# Substitutions in an antibody Fv modelled against a DUF504 protein

The target is a DUF504 domain-containing protein from Chloroflexota, or possibly one domain of it. Its site combines a partly hydrophobic strand surface with an arginine-rich loop.

Target sequence: MAYSVIVHLMNEDPLLAETERLPEPGDVTMTLSHARRRDGRRPHYLTQGITEIILPMHRVSFIEVVPDEKEEEEEVVFYRD

Starting Fv: VH: QVQLVQSGAEVKKPGESVKVSCKASGYTFSIKATHWVRQAPGQGLEWMGWIVAIFGASQYNEKFKGRVTITADKSTSTAYMELSSLRSEDTAVYYCARLNGAFDYWGQGTTVTVSS VL: DIQMTQSPSSLSASVGDRVTITCKASQNIDKELAWYQQKPGKAPKLLISSANILQSGVPSRFSGSGSGTDFTLTISSLQPEDFATYFCQQSESLPLTFGQGTKVEIK

Binder residues carry the prefix H: (heavy chain) or L: (light chain), target residues carry none, and numbering is sequential along each chain. All structures and outcomes are computational predictions, and none has been checked by experiment.

At the start, the heavy chain covers the strand residues Ser4, Ile6, Leu16 and Glu18 and reaches Val66 and Glu69. Both chains meet the loop from Arg36 to Arg42, and the light chain also contacts Gln48 and Gly49. Each round modifies the incumbent, the best design so far, and is compared with it.

## Round 1: arginine in place of H:Phe29, lysine in place of L:Glu32

With H:Arg29 and L:Lys32, the design ranks far lower and has no reliable binding pose. In the incumbent, the H:Phe29 backbone hydrogen-bonds to Glu69, and L:Glu32 forms a salt bridge with Arg42. Lysine would probably repel that arginine, but this round cannot separate the two substitutions.

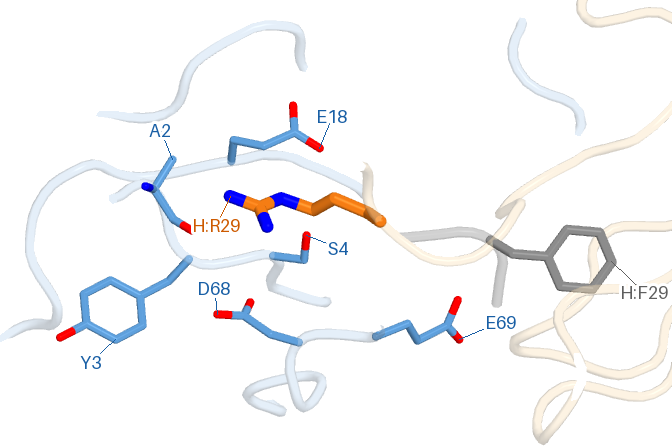
Arginine in place of H:Phe29, overlaid on the earlier pose near Ser4, Glu18 and Glu69, with the old side chain gray, the new one orange and target residues blue. Throughout, dashed lines are the polar contacts of just the one model drawn; only those that persist from model to model count as bonds in the text.

## Round 2: tryptophan in place of L:Ser91

Tryptophan here is predicted to be severely damaging. The serine lies against Arg41 and hydrogen-bonds to it through its backbone. The variant yields no dependable pose, possibly because the indole ring takes space that Arg41 needs.

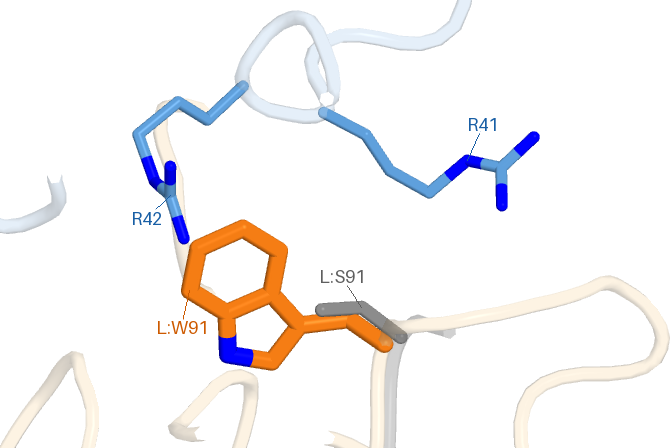
Tryptophan in place of L:Ser91, with Arg41 and Arg42.

## Round 3: glutamate in place of H:Ala57

The glutamate variant ranks higher and becomes the incumbent. Alanine in this CDR-H2 position makes no consistent target contact, whereas glutamate reaches Arg38 and forms a salt bridge. The gain plausibly comes from adding a complementary charge without giving up an existing contact.

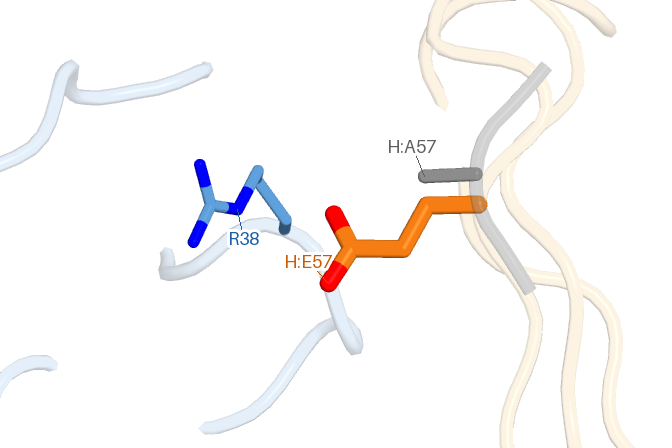
Glutamate in place of H:Ala57, with Arg38.

## Round 4: tyrosine in place of L:Leu96

Introducing L:Tyr96 is predicted to be very harmful. The leucine only grazes Arg41, yet its replacement leaves the complex without a credible pose. This position typically lies near the junction of the two chains, where a larger ring may disturb the surface that receives Arg41.

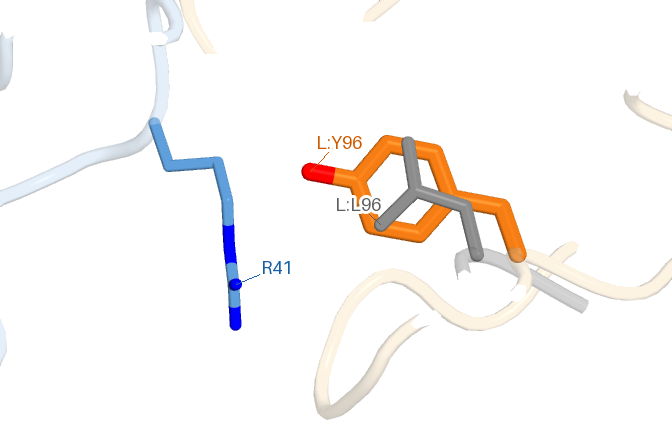
Tyrosine in place of L:Leu96, with Arg41.

## Round 5: isoleucine in place of H:Leu99, histidine in place of L:Ser50

The combination of H:Ile99 and L:His50 ranks lower. Leucine in CDR-H3 packs against Gly40 and Arg41, while isoleucine, branched closer to the backbone, retains only Gly40. Histidine keeps the serine's contact with Gln48 and adds Arg42. Reduced packing around Arg41 may matter, although either substitution could be responsible.

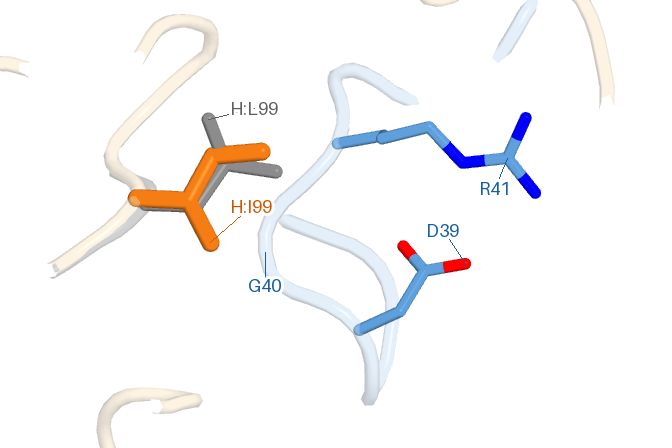
Isoleucine in place of H:Leu99, with Asp39, Gly40 and Arg41.

## Round 6: lysine in place of H:Trp50

Lysine at this position ranks far lower. Tryptophan presents a broad ring to Arg38 and Asp39, and without it no pose is predicted with confidence. Losing that surface while adding positive charge beside an arginine is a likely explanation.

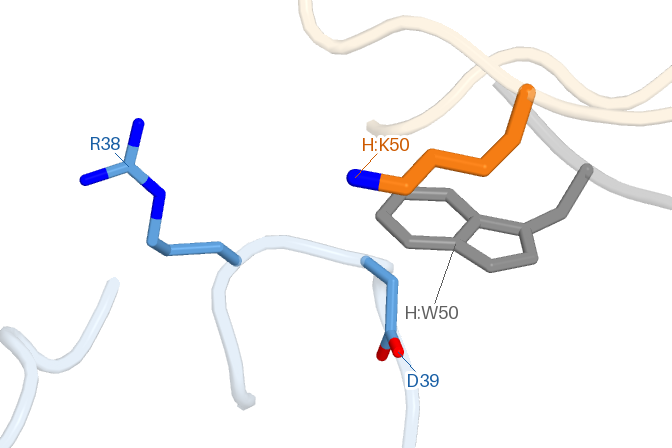
Lysine in place of H:Trp50, with Arg38 and Asp39.

## Round 7: tyrosine in place of H:Val52

H:Tyr52 is predicted to be highly damaging. It keeps the valine's packing against Arg38 and adds Leu16, and L:Asn52 gains a hydrogen bond to Gln48. However, the backbone hydrogen bond from H:Ile31 to Arg36 disappears. The larger ring may shift the heavy-chain loops enough to outweigh the new contacts.

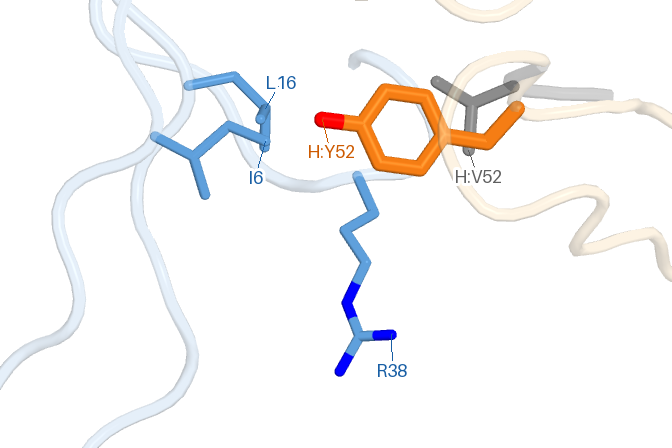
Tyrosine in place of H:Val52, with Ile6, Leu16 and Arg38.

## Round 8: tyrosine in place of L:Ser91

The tyrosine variant ranks lower. The serine's backbone hydrogen bond and close packing with Arg41 give way to a glancing contact. Together with the tryptophan result, this suggests that the position has little room for an aromatic ring.

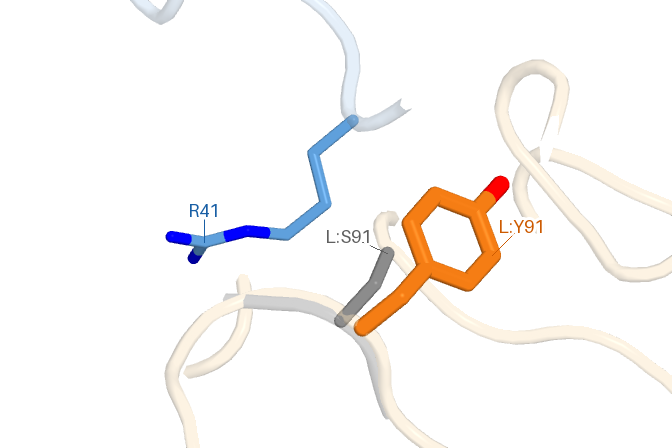
Tyrosine in place of L:Ser91, with Arg41.

## Round 9: asparagine in place of L:Ser93

Asparagine is predicted to be tolerated, with no clear gain, so serine stays. Both side chains merely brush Arg41, consistent with a peripheral position in CDR-L3.

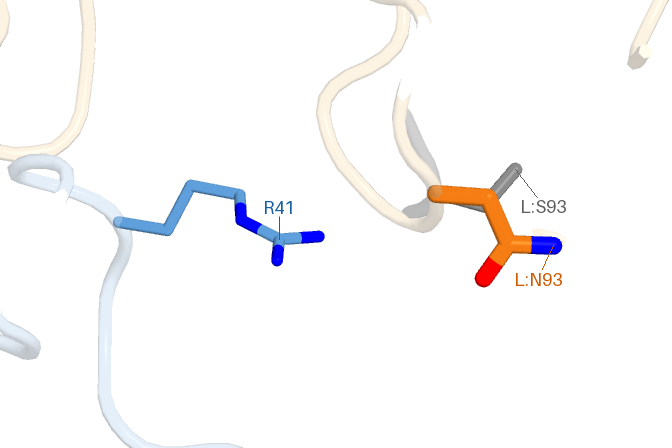
Asparagine in place of L:Ser93, with Arg41.

## Round 10: aspartate in place of H:Ile54

With aspartate here, the design ranks much lower. Isoleucine packs against Ile6 and Val66, which aspartate scarcely reaches, and H:Ile31 also loses its contact with Val5. A short, charged side chain appears poorly suited to this hydrophobic patch.

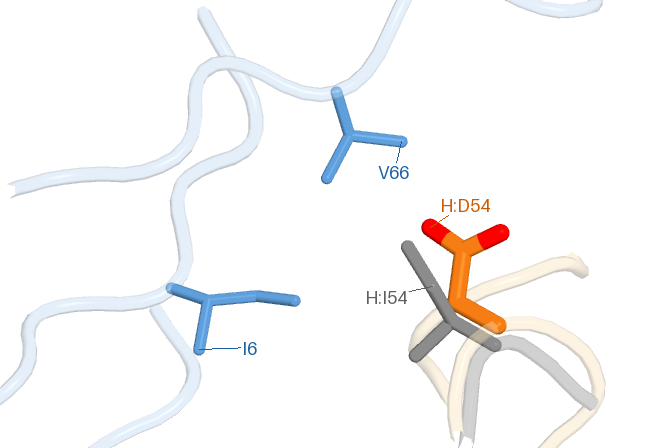
Aspartate in place of H:Ile54, with Ile6 and Val66.

## Round 11: arginine in place of H:Phe29

On its own, H:Arg29 is predicted to be severely harmful and again gives no reliable pose. It could therefore account for round 1, leaving the effect of L:Lys32 unresolved. Phenylalanine bonds to Glu69 only through its backbone, so its ring may serve mainly to hold CDR-H1 in shape.

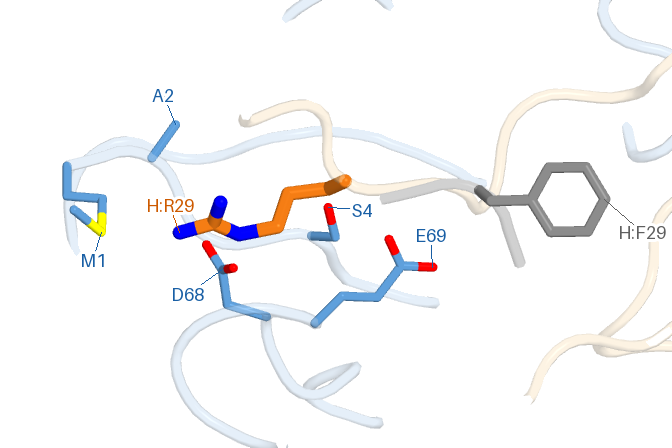
Arginine in place of H:Phe29, overlaid on the earlier pose near Ser4, Asp68 and Glu69.

## Round 12: aspartate in place of L:Ser50

Aspartate is predicted to be harmless but ranks about level with serine, and it is not retained. It preserves packing against Gln48 and adds a salt bridge with Arg42. That arginine already pairs with L:Glu32, so a second acidic partner may contribute little.

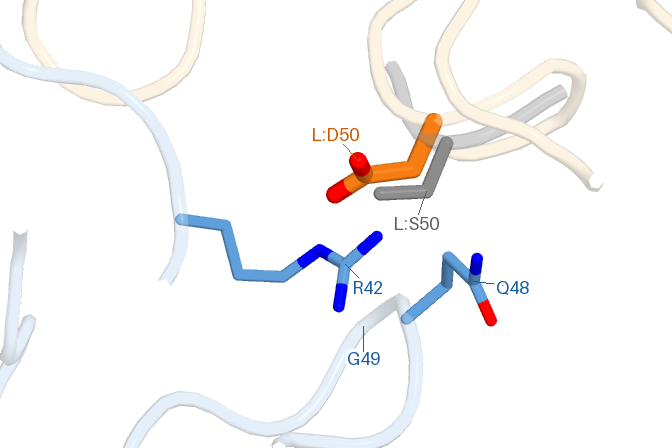
Aspartate in place of L:Ser50, with Arg42, Gln48 and Gly49.

## Round 13: phenylalanine in place of H:Tyr27, glycine in place of L:Leu94

Together, H:Phe27 and L:Gly94 rank far lower. The tyrosine's marginal contact with Glu69 vanishes, as does the backbone hydrogen bond from H:Phe29 to that residue. Glycine gives up most of the leucine's packing against Arg41. Contacts are lost in two separate regions, and their individual costs are unknown.

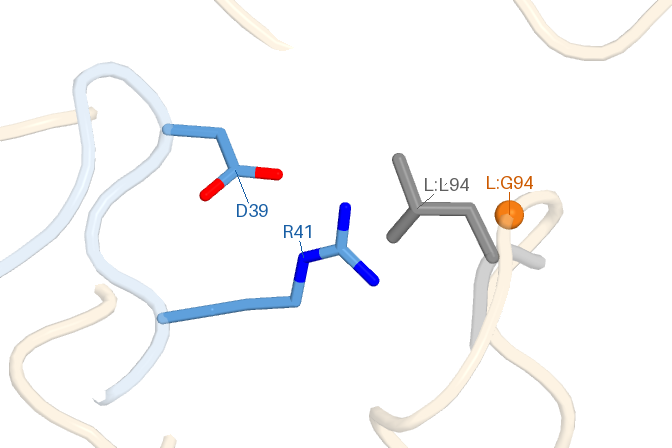
Glycine in place of L:Leu94, with Asp39 and Arg41.

## Round 14: tyrosine in place of H:Lys32

H:Tyr32 is predicted to be advantageous and is carried into the new incumbent. Lysine forms a salt bridge with Glu18 but also lies against the like-charged Arg36. Tyrosine hydrogen-bonds to both residues and packs against both. A neutral, polar ring seems to suit this mixed-charge spot better than a cation does.

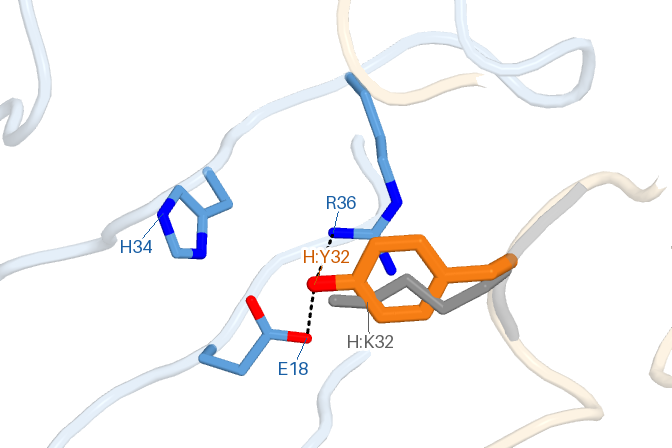
Tyrosine in place of H:Lys32, with Glu18, His34 and Arg36.

## Round 15: glutamate in place of H:Gly26, serine in place of H:Tyr32

The pairing of H:Glu26 and H:Ser32 is predicted to be very damaging. Glycine lightly touches Lys70, while glutamate finds no lasting partner. Serine loses the tyrosine's hydrogen bonds and only skims Arg36. Packing also lapses between H:Thr28 and Ser4 and between H:Glu57 and Arg38. Removing the ring is a plausible cause, but it is not tested alone.

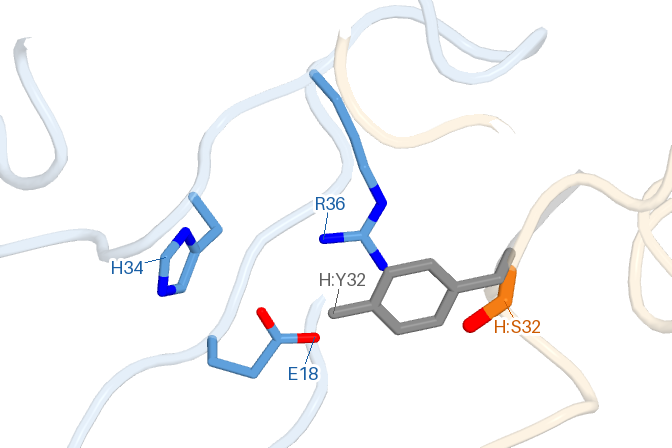
Serine in place of H:Tyr32, with Glu18, His34 and Arg36.

## Round 16: serine in place of H:Gly26, phenylalanine in place of H:Ile31

A design carrying H:Ser26 and H:Phe31 ranks much lower. Serine loses the faint Lys70 contact. Phenylalanine retains most of the isoleucine's contacts, exchanging Ile6 for packing against Ala17 and Arg36. Meanwhile H:Thr28 loses its hydrogen bond and packing with Ser4, and H:Tyr32 stops packing against Glu18. The ring may displace CDR-H1, though the serine could also contribute.

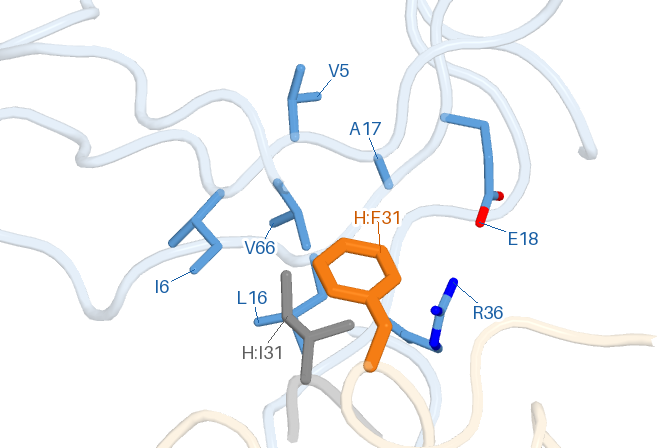
Phenylalanine in place of H:Ile31, with Val5, Ile6, Leu16, Ala17, Arg36 and Val66.

## Round 17: tyrosine in place of H:Phe55, phenylalanine in place of L:Lys31

H:Tyr55 and L:Phe31 are jointly predicted to be helpful, and both enter the incumbent. Tyrosine keeps the contact with Arg38 but relinquishes Ile6 and Leu16, while L:Phe31 packs against Gln48 as lysine does. The L:Ser50 backbone gains a hydrogen bond to Gln48, and H:Glu57 loses packing against Arg38 while keeping its salt bridge. These mixed changes do not clearly explain the gain, and neither substitution can be credited alone.

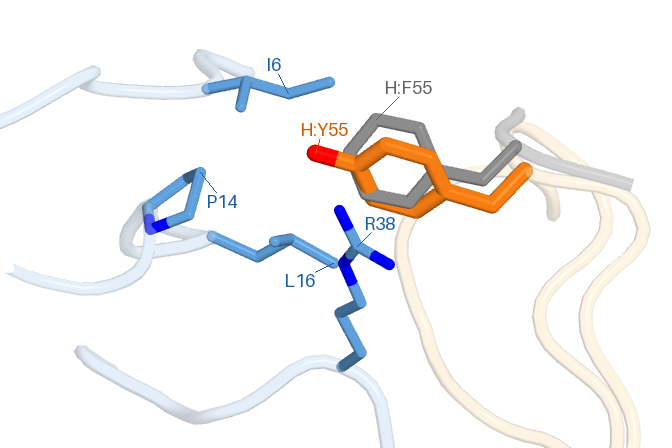
Tyrosine in place of H:Phe55, with Ile6, Pro14, Leu16 and Arg38.

## Round 18: alanine in place of H:Gly26

Alanine leaves the ranking essentially unchanged and is not adopted. Neither residue makes a persistent target contact in this design. The position apparently accepts a small side chain, although that does not establish tolerance of glutamate or serine.

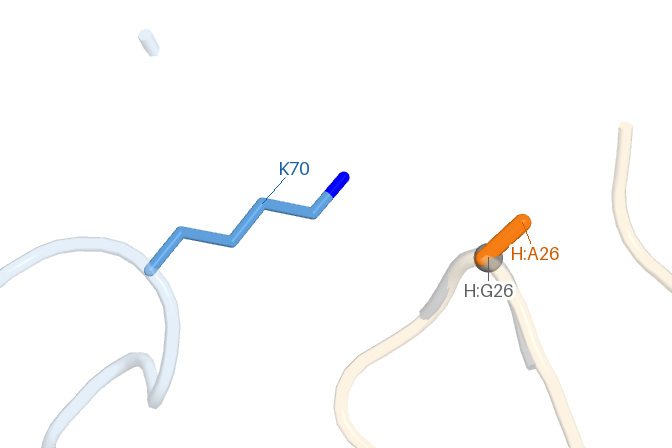
Alanine in place of H:Gly26, with Lys70.

## The final design and what the predictions favor

The best design is the incumbent from round 17, which carries H:Tyr32, H:Tyr55, H:Glu57 and L:Phe31. It ranks far higher than the starting Fv, and its interface is predicted with confidence.

Final Fv: VH: QVQLVQSGAEVKKPGESVKVSCKASGYTFSIYATHWVRQAPGQGLEWMGWIVAIYGESQYNEKFKGRVTITADKSTSTAYMELSSLRSEDTAVYYCARLNGAFDYWGQGTTVTVSS VL: DIQMTQSPSSLSASVGDRVTITCKASQNIDFELAWYQQKPGKAPKLLISSANILQSGVPSRFSGSGSGTDFTLTISSLQPEDFATYFCQQSESLPLTFGQGTKVEIK

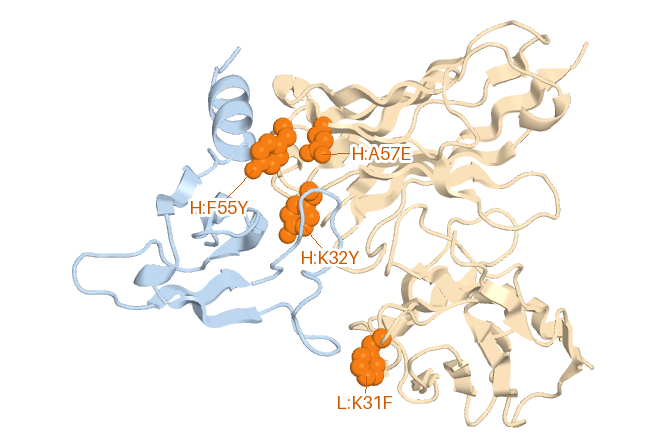
The final complex, with the target pale blue, the binder pale orange and side chains that differ from the start as orange spheres.

On the strand surface, the predictions favor branched hydrophobic residues: H:Ile54 against Ile6 and Val66, and probably H:Ile31 against Leu16 and Val66. Small hydroxyl-bearing residues supply nearby hydrogen bonds, H:Thr28 to Ser4 and H:Ser30 and H:Ser77 to Glu69. Between Glu18 and Arg36, the neutral ring of H:Tyr32 is preferred to lysine.

Along the basic loop, the favored arrangement meets Arg38 with the ring of H:Trp50 and the negative charge of H:Glu57, and pairs Arg42 with L:Glu32. Arg41 is flanked by H:Leu99, L:Leu94 and the small L:Ser91, while H:His35, H:Gly101 and L:Glu92 hydrogen-bond to the Asp39–Arg41 stretch. H:Tyr55 and L:Phe31 are supported only as a pair.

The predictions disfavor positive charge in place of H:Phe29 or H:Trp50, aspartate on the hydrophobic patch, and aromatic rings in place of H:Val52, L:Ser91 or L:Leu96. Extra contacts alone do not ensure a higher rank, and the modelled interface appears to benefit most from side chains that match the local charge and fit the available space.